Target, endoribonuclease YbeY from bacteria: MEIDFALINEAAGFNEDYTDDYRSIINEAAKQLGIEEDLELSCILVDDSKIHEINKEYRKIDRATDVISFALEDNEQFYVPGMPRSIGDIFISVDHAKVQAEEYGHDLKREMCFLFTHGLLHLLGFDHMIEEDEIQMIAMQKSILDALNITRR

Starting minibinder: SRFRRFLIRRAPKIAARFEQVFRYLLRQFRNAKTEEEREKYIEKLELAAPMARRYGKFWAFLLRQ

Here is the predicted structure of the unmutated complex.
Amino acid sequence: MEIDFALINEAAGFNEDYTDDYRSIINEAAKQLGIEEDLELSCILVDDSKIHEINKEYRKIDRATDVISFALEDNEQFYVPGMPRSIGDIFISVDHAKVQAEEYGHDLKREMCFLFTHGLLHLLGFDHMIEEDEIQMIAMQKSILDALNITRR
Amino acid sequence: SRFRRFLIRRAPKIAARFEQVFRYLLRQFRNAKTEEEREKYIEKLELAAPMARRYGKFWAFLLRQ
């Protein structure tokens, strides 16, 4: 399985680069979900102002949020032999992640990886497989991150 | 900006993948042996077309920012 992944940082003043961590998360998620196709996706790091605008345009919700996933498959896998699955784009607010890391007692890396894993599972349609059960969603996120030793501080 | 260059570079990549999806689904439709199979591929085409349009609209919104 090959992973075509791009991480773009548009959050001013944020200097961490999680590209390798995020690639590891994609690989582990594919392993746990039994995905053998090559995957293509992107992740864009933004501030609250930008994610507010995206949330308002894309989901018609007039507020900032922590993560938005633009899922290209939308419960329907468009598999073409010999091509990667283009599953979509993930937008993460670094501002929300910082607040949530402090609130939950995690370091920032753990929180940024948690949010990415959440968005990734959404792109892969996992939320629909478990009928929107938040407990099972969080359990899968934890299972992926624990396998990579991306845990509590 | 680096973000705008990324958006410009990614859009053709995704468009090319939708084109290949359409070509594949049409080939499967042509090769289908039952009416049930043909209807299956028509339904997949009906799902793919709106997604391509939705992606284009969203990317246009991002480029305006």
């Amino acid at each position: 399985m090959e992973i075509d992944f791009a991480l773009i940082n548009e959050a001013a003043g944020f200097n961490e680069d999680y590209t390798d961590d995020y690639r590891s998360i994609i690989n582990e998620a594919a392993k746990q979900l039994g995905i053998e196709e090559d995957l293509e996706l992107s992740c864009i790091l933004v501030d609250d102002s930008k994610i507010h605008e995206i949330n308002k345009e894309y989901r018609k919700i007039d507020r900032a949020t922590d993560v938005i996933s633009f899922a290209l498959e939308d419960n329907e896998q468009f598999y073409v032999p010999g091509m990667p699955r283009s599953i979509g784009d993930i937008f993460i607010s670094v501002d929300h992640a910082k607040v949530q890391a402090e609130e939950y007692g995690h370091d920032l890396k753990r929180e940024m990886c948690f949010l990415f894993t959440h968005g990734l599972l959404h792109l892969l349609g996992f939320d629909h497989m478990i009928e929107e059960d938040e407990i099972q969603m969080i359990a899968m996120q934890k299972s992926i991150l624990d396998a990579l030793n991306i845990t509590r501080r | 900006s680096r973000f705008r260059r990324f958006l410009i570079r990614r859009a053709p990549k995704i468009a090319a993948r939708f084109e290949q999806v359409f070509r594949y689904l049409l080939r499967q439709f042509r090769n289908a042996k039952t009416e049930e199979e043909r209807e299956k591929y028509i339904e997949k085409l009906e799902l793919a077309a709106p997604m391509a349009r939705r992606y284009g609209k969203f990317w246009a919104f991002l480029l305006r920012q």

All structures and changes in binding described here were computed, and none was checked by experiment.

## Step 1: Phe3Tyr

With Phe3Tyr in the binder's first helix, predicted binding was much stronger. Phenylalanine had rested against target Glu10 and Ile44 and made a backbone hydrogen bond to Glu10. Tyrosine lost that bond but kept both neighbours and reached Ile8. Elsewhere, binder Lys13 gained a salt bridge to target Glu40, and binder Tyr55 a hydrogen bond to target Asp89, so the benefit may have come from better overall seating. This design became the template.

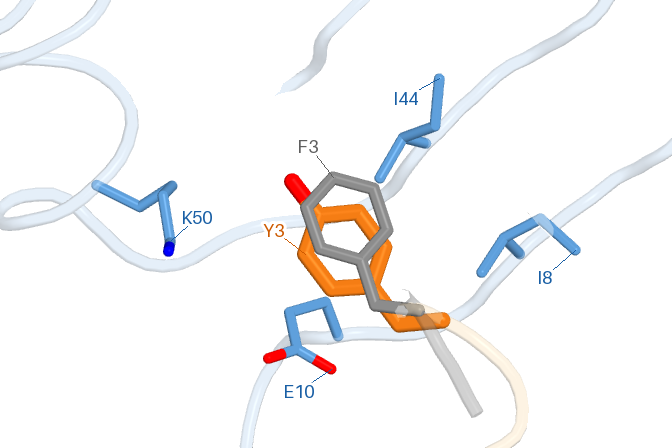
Phe3Tyr near target Ile8, Glu10 and Ile44, with the old side chain gray, the new one orange and target residues blue. In every panel, a dashed line is a polar contact in that particular model; the text follows the consensus of the predictions, so the two can differ.

## Step 2: Arg54Lys

Arg54Lys, in the second helix, left predicted binding about the same. Arginine had touched target Phe70, while lysine touched both Phe70 and Tyr58. Either long, positively charged side chain apparently could lie along this aromatic surface. The template was unchanged.

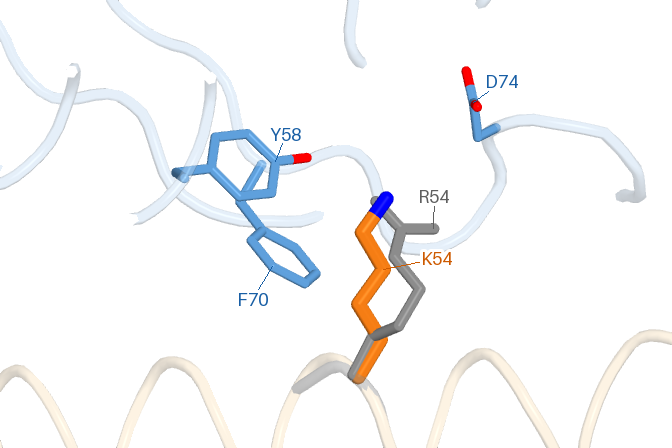
Arg54Lys beside target Tyr58, Phe70 and Asp74.

## Step 3: Lys44Met

The predicted effect of Lys44Met, in the second helix, was negative. Lysine had formed a salt bridge with target Glu76, whereas uncharged methionine leaned on target Phe78. Binder Lys13 also lost its bridge to target Glu40. The new hydrophobic contact seemingly did not make up for the charge pairs, and Lys44 stayed.

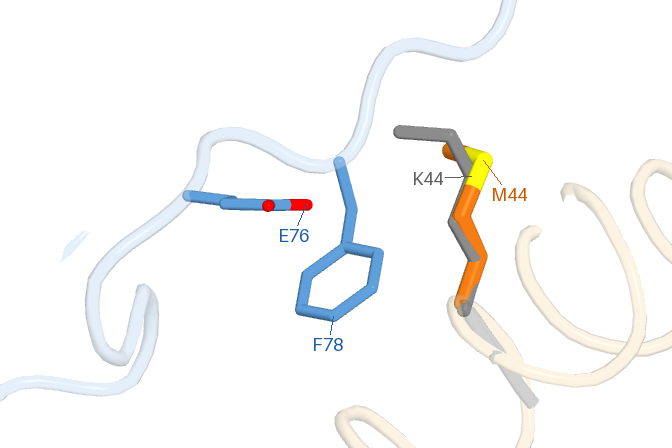
Lys44Met with target Glu76 and Phe78.

## Step 4: Phe58Leu

Phe58Leu, in the second helix, made predicted binding much weaker. The phenyl ring had sat among target Ile54, Tyr58, Phe70 and Phe91. Leucine retained only Tyr58 and Phe70, suggesting that it was too small to span this hydrophobic patch. It was not kept.

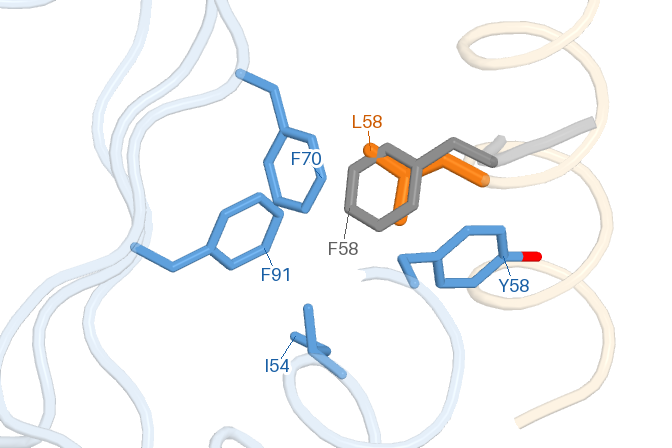
Phe58Leu among target Ile54, Tyr58, Phe70 and Phe91.

## Step 5: Phe18Tyr, Tyr24His, Leu62Phe

Together, Phe18Tyr, Tyr24His and Leu62Phe had a strongly negative predicted effect, and no reliable complex emerged. In the template, binder Phe18 met target Leu72 and Phe78, Tyr24 met target Val80 and Pro81, and Leu62 met target Ile54 and Phe91. Added polarity or bulk could have disturbed any of these nonpolar sites. All three replacements were discarded.

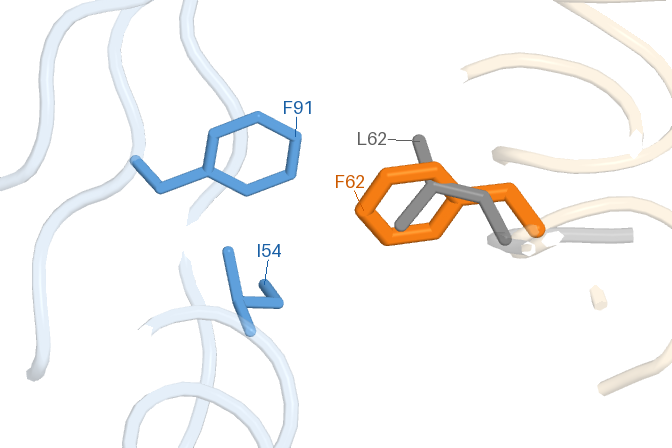
Leu62Phe next to target Ile54 and Phe91.

## Step 6: Phe18Trp

Predicted binding was far weaker with Phe18Trp, in the first helix. The binder could no longer be placed with confidence, so the new contacts were unknown. The larger indole ring may not have fitted where phenylalanine lay against target Leu72 and Phe78. The template kept Phe18.

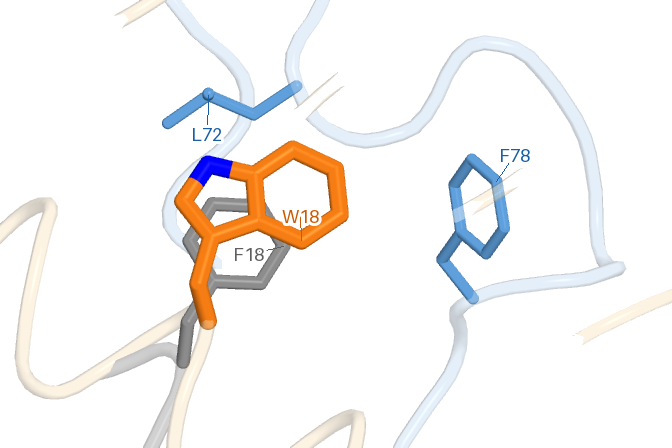
Phe18Trp by target Leu72 and Phe78.

## Step 7: Tyr3Phe, Leu47Tyr, Phe61Ile

Combining Tyr3Phe, Leu47Tyr and Phe61Ile gave much weaker predicted binding and left the binder's position uncertain. The first replacement undid step 1. The second enlarged a residue lying against target Glu76 and Phe78, and the third removed a ring from target Glu53, Ile54 and Glu57. Their contributions could not be separated, and none was retained.

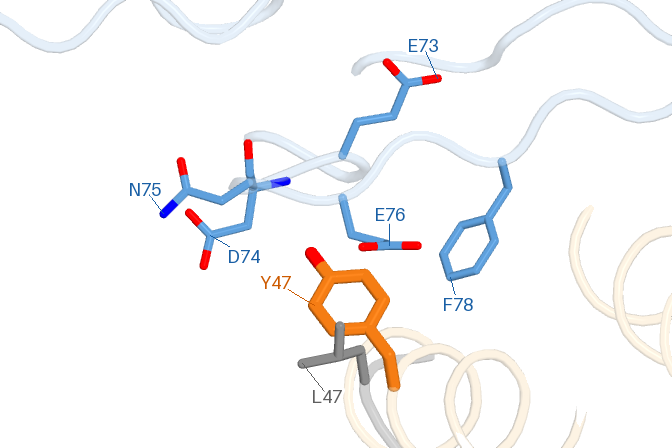
Leu47Tyr alongside target Asp74, Glu76 and Phe78.

## Step 8: Arg17Tyr, Phe58Ile, Phe61Met

For Arg17Tyr, Phe58Ile and Phe61Met together, the predicted effect was negative. Binder Tyr17 lay along target Met83, Arg85 and Ser86 without arginine's hydrogen bonds to Ser86 and the Pro84 backbone. Binder Ile58 lost target Ile54 and Phe91, as leucine had. Binder Met61 traded target Glu53 and Ile54 for Tyr58. Thinner packing by the second helix was a plausible cause, though no replacement was isolated. The template stood.

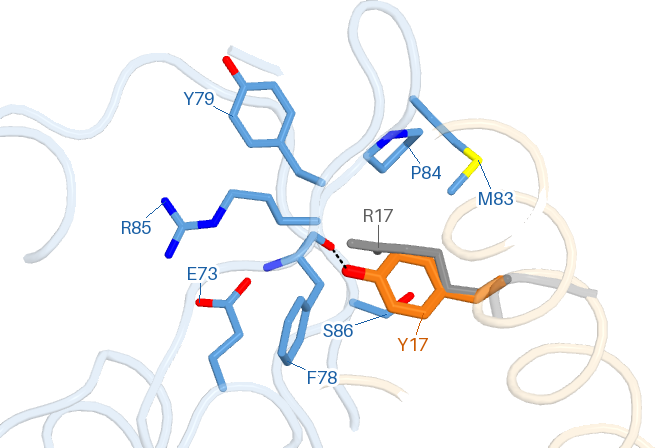
Arg17Tyr near target Met83, Pro84, Arg85 and Ser86.

## Step 9: Arg2Glu, Ile14Val, Leu62Ala

Arg2Glu, Ile14Val and Leu62Ala jointly made predicted binding far weaker, with no dependable arrangement of the two proteins. Binder Arg2 had hydrogen-bonded to the backbone of target Leu7, and glutamate reversed its charge. The other replacements shortened side chains that had reached target Leu72 (from Ile14) and Ile54 and Phe91 (from Leu62). Any of these could have mattered, and the set was dropped.

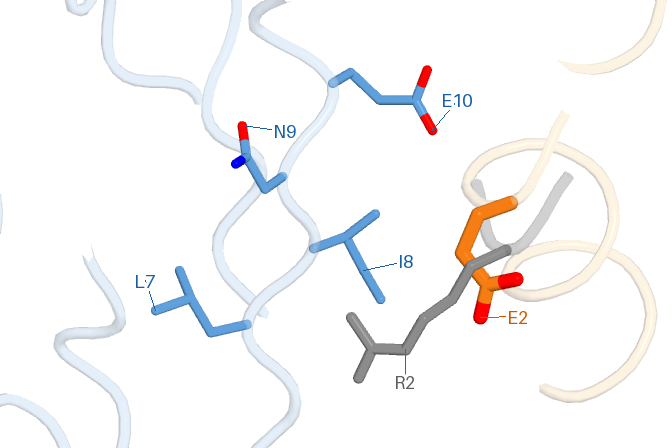
Arg2Glu beside target Leu7, Ile8, Asn9 and Glu10.

## Step 10: Phe58Tyr

Phe58Tyr had a large negative predicted effect. The new tyrosine hydrogen-bonded to target Asp89 but lost target Ile54 and Phe91, the same pair lost with leucine and isoleucine. Binder Arg10 also lost its hydrogen bond to the backbone of target Gly88. Covering the whole hydrophobic patch seemed to matter more than adding a polar bond, and Phe58 remained.

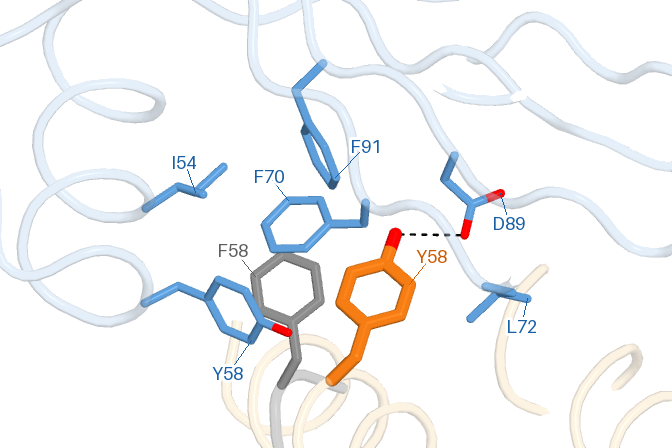
Phe58Tyr with target Ile54, Tyr58, Phe70, Asp89 and Phe91.

## Step 11: Phe61Tyr

Predicted binding became much weaker with Phe61Tyr, near the end of the second helix. Phenylalanine had lain across target Glu53, Ile54 and Glu57, but the variant gave no trustworthy complex. The contacts did not explain why one hydroxyl cost so much. The replacement was set aside.

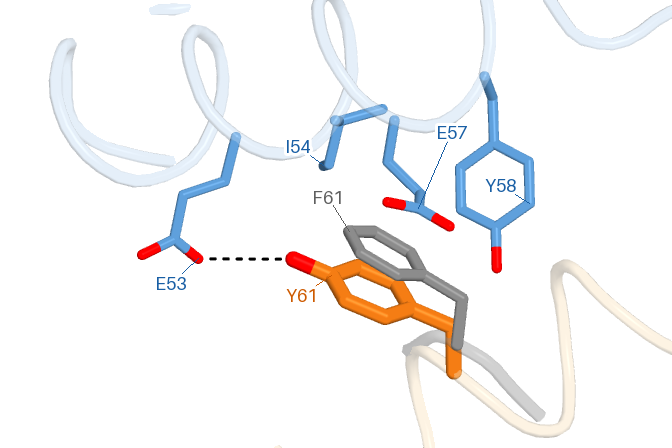
Phe61Tyr near target Glu53, Ile54 and Glu57.

## Step 12: Arg17Phe, Pro50Arg, Arg54Lys

With Arg17Phe, Pro50Arg and Arg54Lys together, predicted binding was stronger. Binder Phe17 rested on target Met83 and Ser86, giving up arginine's hydrogen bonds while offering methionine a nonpolar ring. Neither residue at position 50 touched the target consistently, although removing proline may have steadied the second helix. Binder Lys54, neutral alone in step 2, again reached target Tyr58 and Phe70. Binder Trp59 gained target Phe91, while binder Phe61 lost target Ile54. No single replacement could be credited, and all three entered the template.

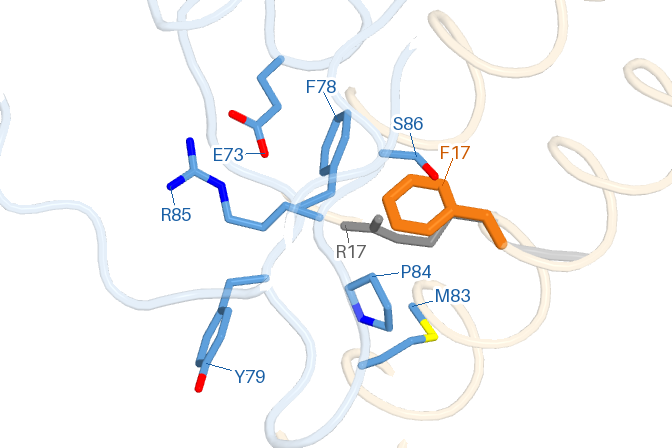
Arg17Phe near target Met83, Pro84 and Ser86.

## Step 13: Phe61Gly

The predicted effect of Phe61Gly was strongly negative. The ring had covered target Glu53 and Glu57, whereas glycine only grazed Glu57, and neighbouring binder Leu62 lost target Phe91. Glycine offers little packing surface and tends to destabilize helices, either of which may have contributed. Phe61 was kept.

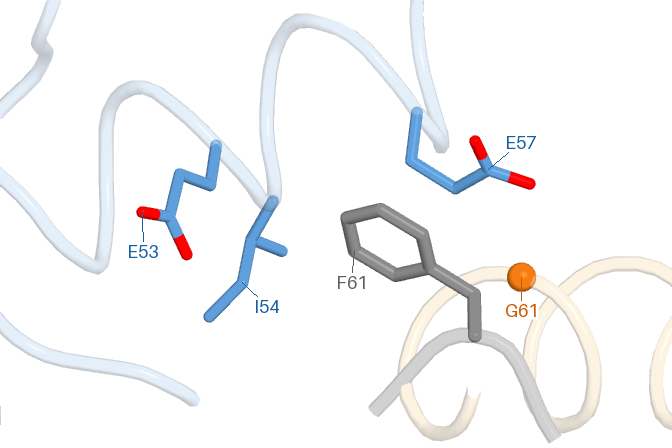
Phe61Gly facing target Glu53, Ile54 and Glu57.

## Step 14: Lys44Tyr

Lys44Tyr led to much weaker predicted binding. The salt bridge to target Glu76 vanished, and tyrosine merely brushed target Gln77 and Phe78. As with methionine, binder Lys13 also parted from target Glu40. Both results suggested that position 44 benefited from a positive charge, and the template kept its lysine.

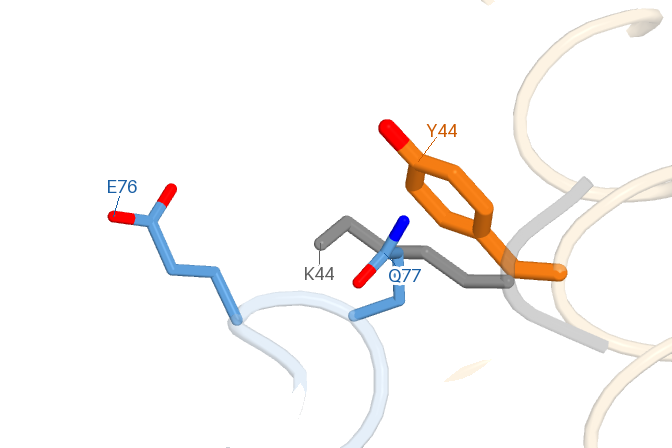
Lys44Tyr by target Glu76 and Gln77.

## Step 15: Phe17Tyr

Phe17Tyr had an essentially neutral predicted effect. Both rings lay against target Met83 and Ser86, so this loop apparently tolerated a hydroxyl, unlike the sites facing binder positions 58 and 61. Phe17 remained in the template.

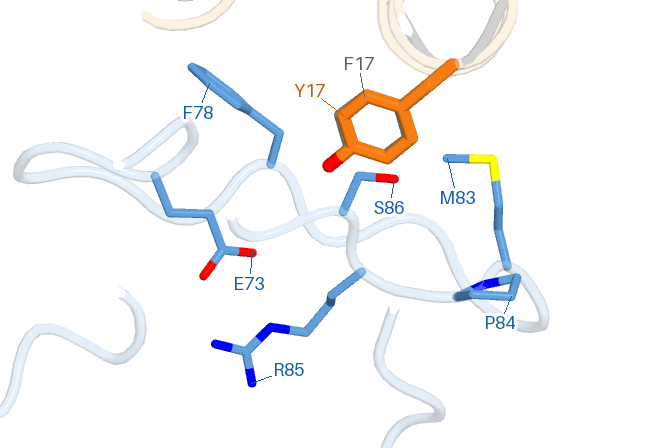
Phe17Tyr alongside target Met83 and Ser86.

## Step 16: Arg10Tyr, Tyr24Phe, Tyr55Asn

Predicted binding was far weaker after Arg10Tyr, Tyr24Phe and Tyr55Asn, and no convincing complex was found. Binder Arg10 had formed salt bridges with target Glu40 and Asp89, which tyrosine could not reproduce. Binder Tyr55 had hydrogen-bonded to Asp89 and touched target Phe70 and Leu72, a span probably too great for asparagine. Tyr24Phe removed a hydroxyl near target Val80 and Pro81. The cause could not be assigned to one replacement, and none was adopted.

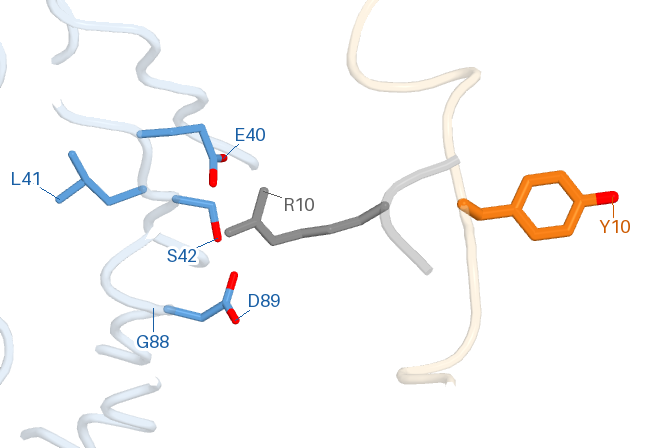
Arg10Tyr, with the variant laid onto the earlier design's pose, near target Glu40, Gly88 and Asp89.

## The final design

The best design was the template from step 12, carrying Phe3Tyr, Arg17Phe, Pro50Arg and Arg54Lys. Its interface was modelled with confidence, and its predicted binding was much stronger than that of the starting design.

Final sequence: SRYRRFLIRRAPKIAAFFEQVFRYLLRQFRNAKTEEEREKYIEKLELAARMARKYGKFWAFLLRQ

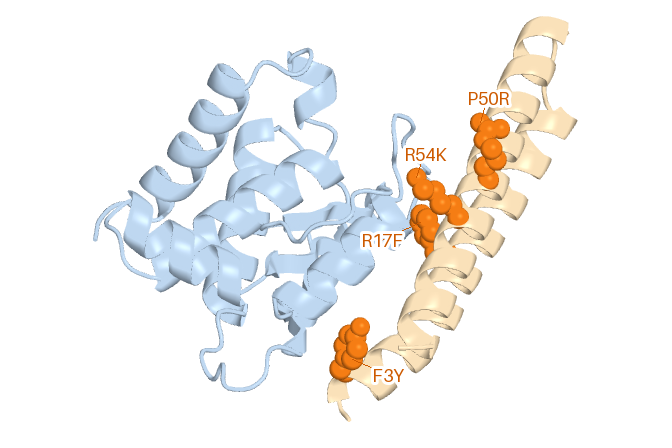
The whole final complex, with the target pale blue, the binder pale orange and the side chains that differ from the start as orange spheres.

## What this target wants

The predictions favored phenylalanine at binder position 58, spanning target Ile54, Tyr58, Phe70 and Phe91, and at position 61, over target Glu53 and Glu57. They preferred phenylalanine to tryptophan at 18, against target Leu72 and Phe78, and tyrosine to phenylalanine at 3, beside target Ile8, Glu10 and Ile44. At 44 they favored a positive charge facing target Glu76.

Binder Arg10, Lys13 and Tyr55 supplied polar bonds around target Glu40 and Asp89, while binder Ile14, Tyr24 and Leu62 added packing, though none was varied alone. Position 17 accepted phenylalanine or tyrosine, and 54 arginine or lysine. The predictions argued against shrinking or hydroxylating the rings at 58 and 61, enlarging the ring at 18, or neutralizing the charge at 44.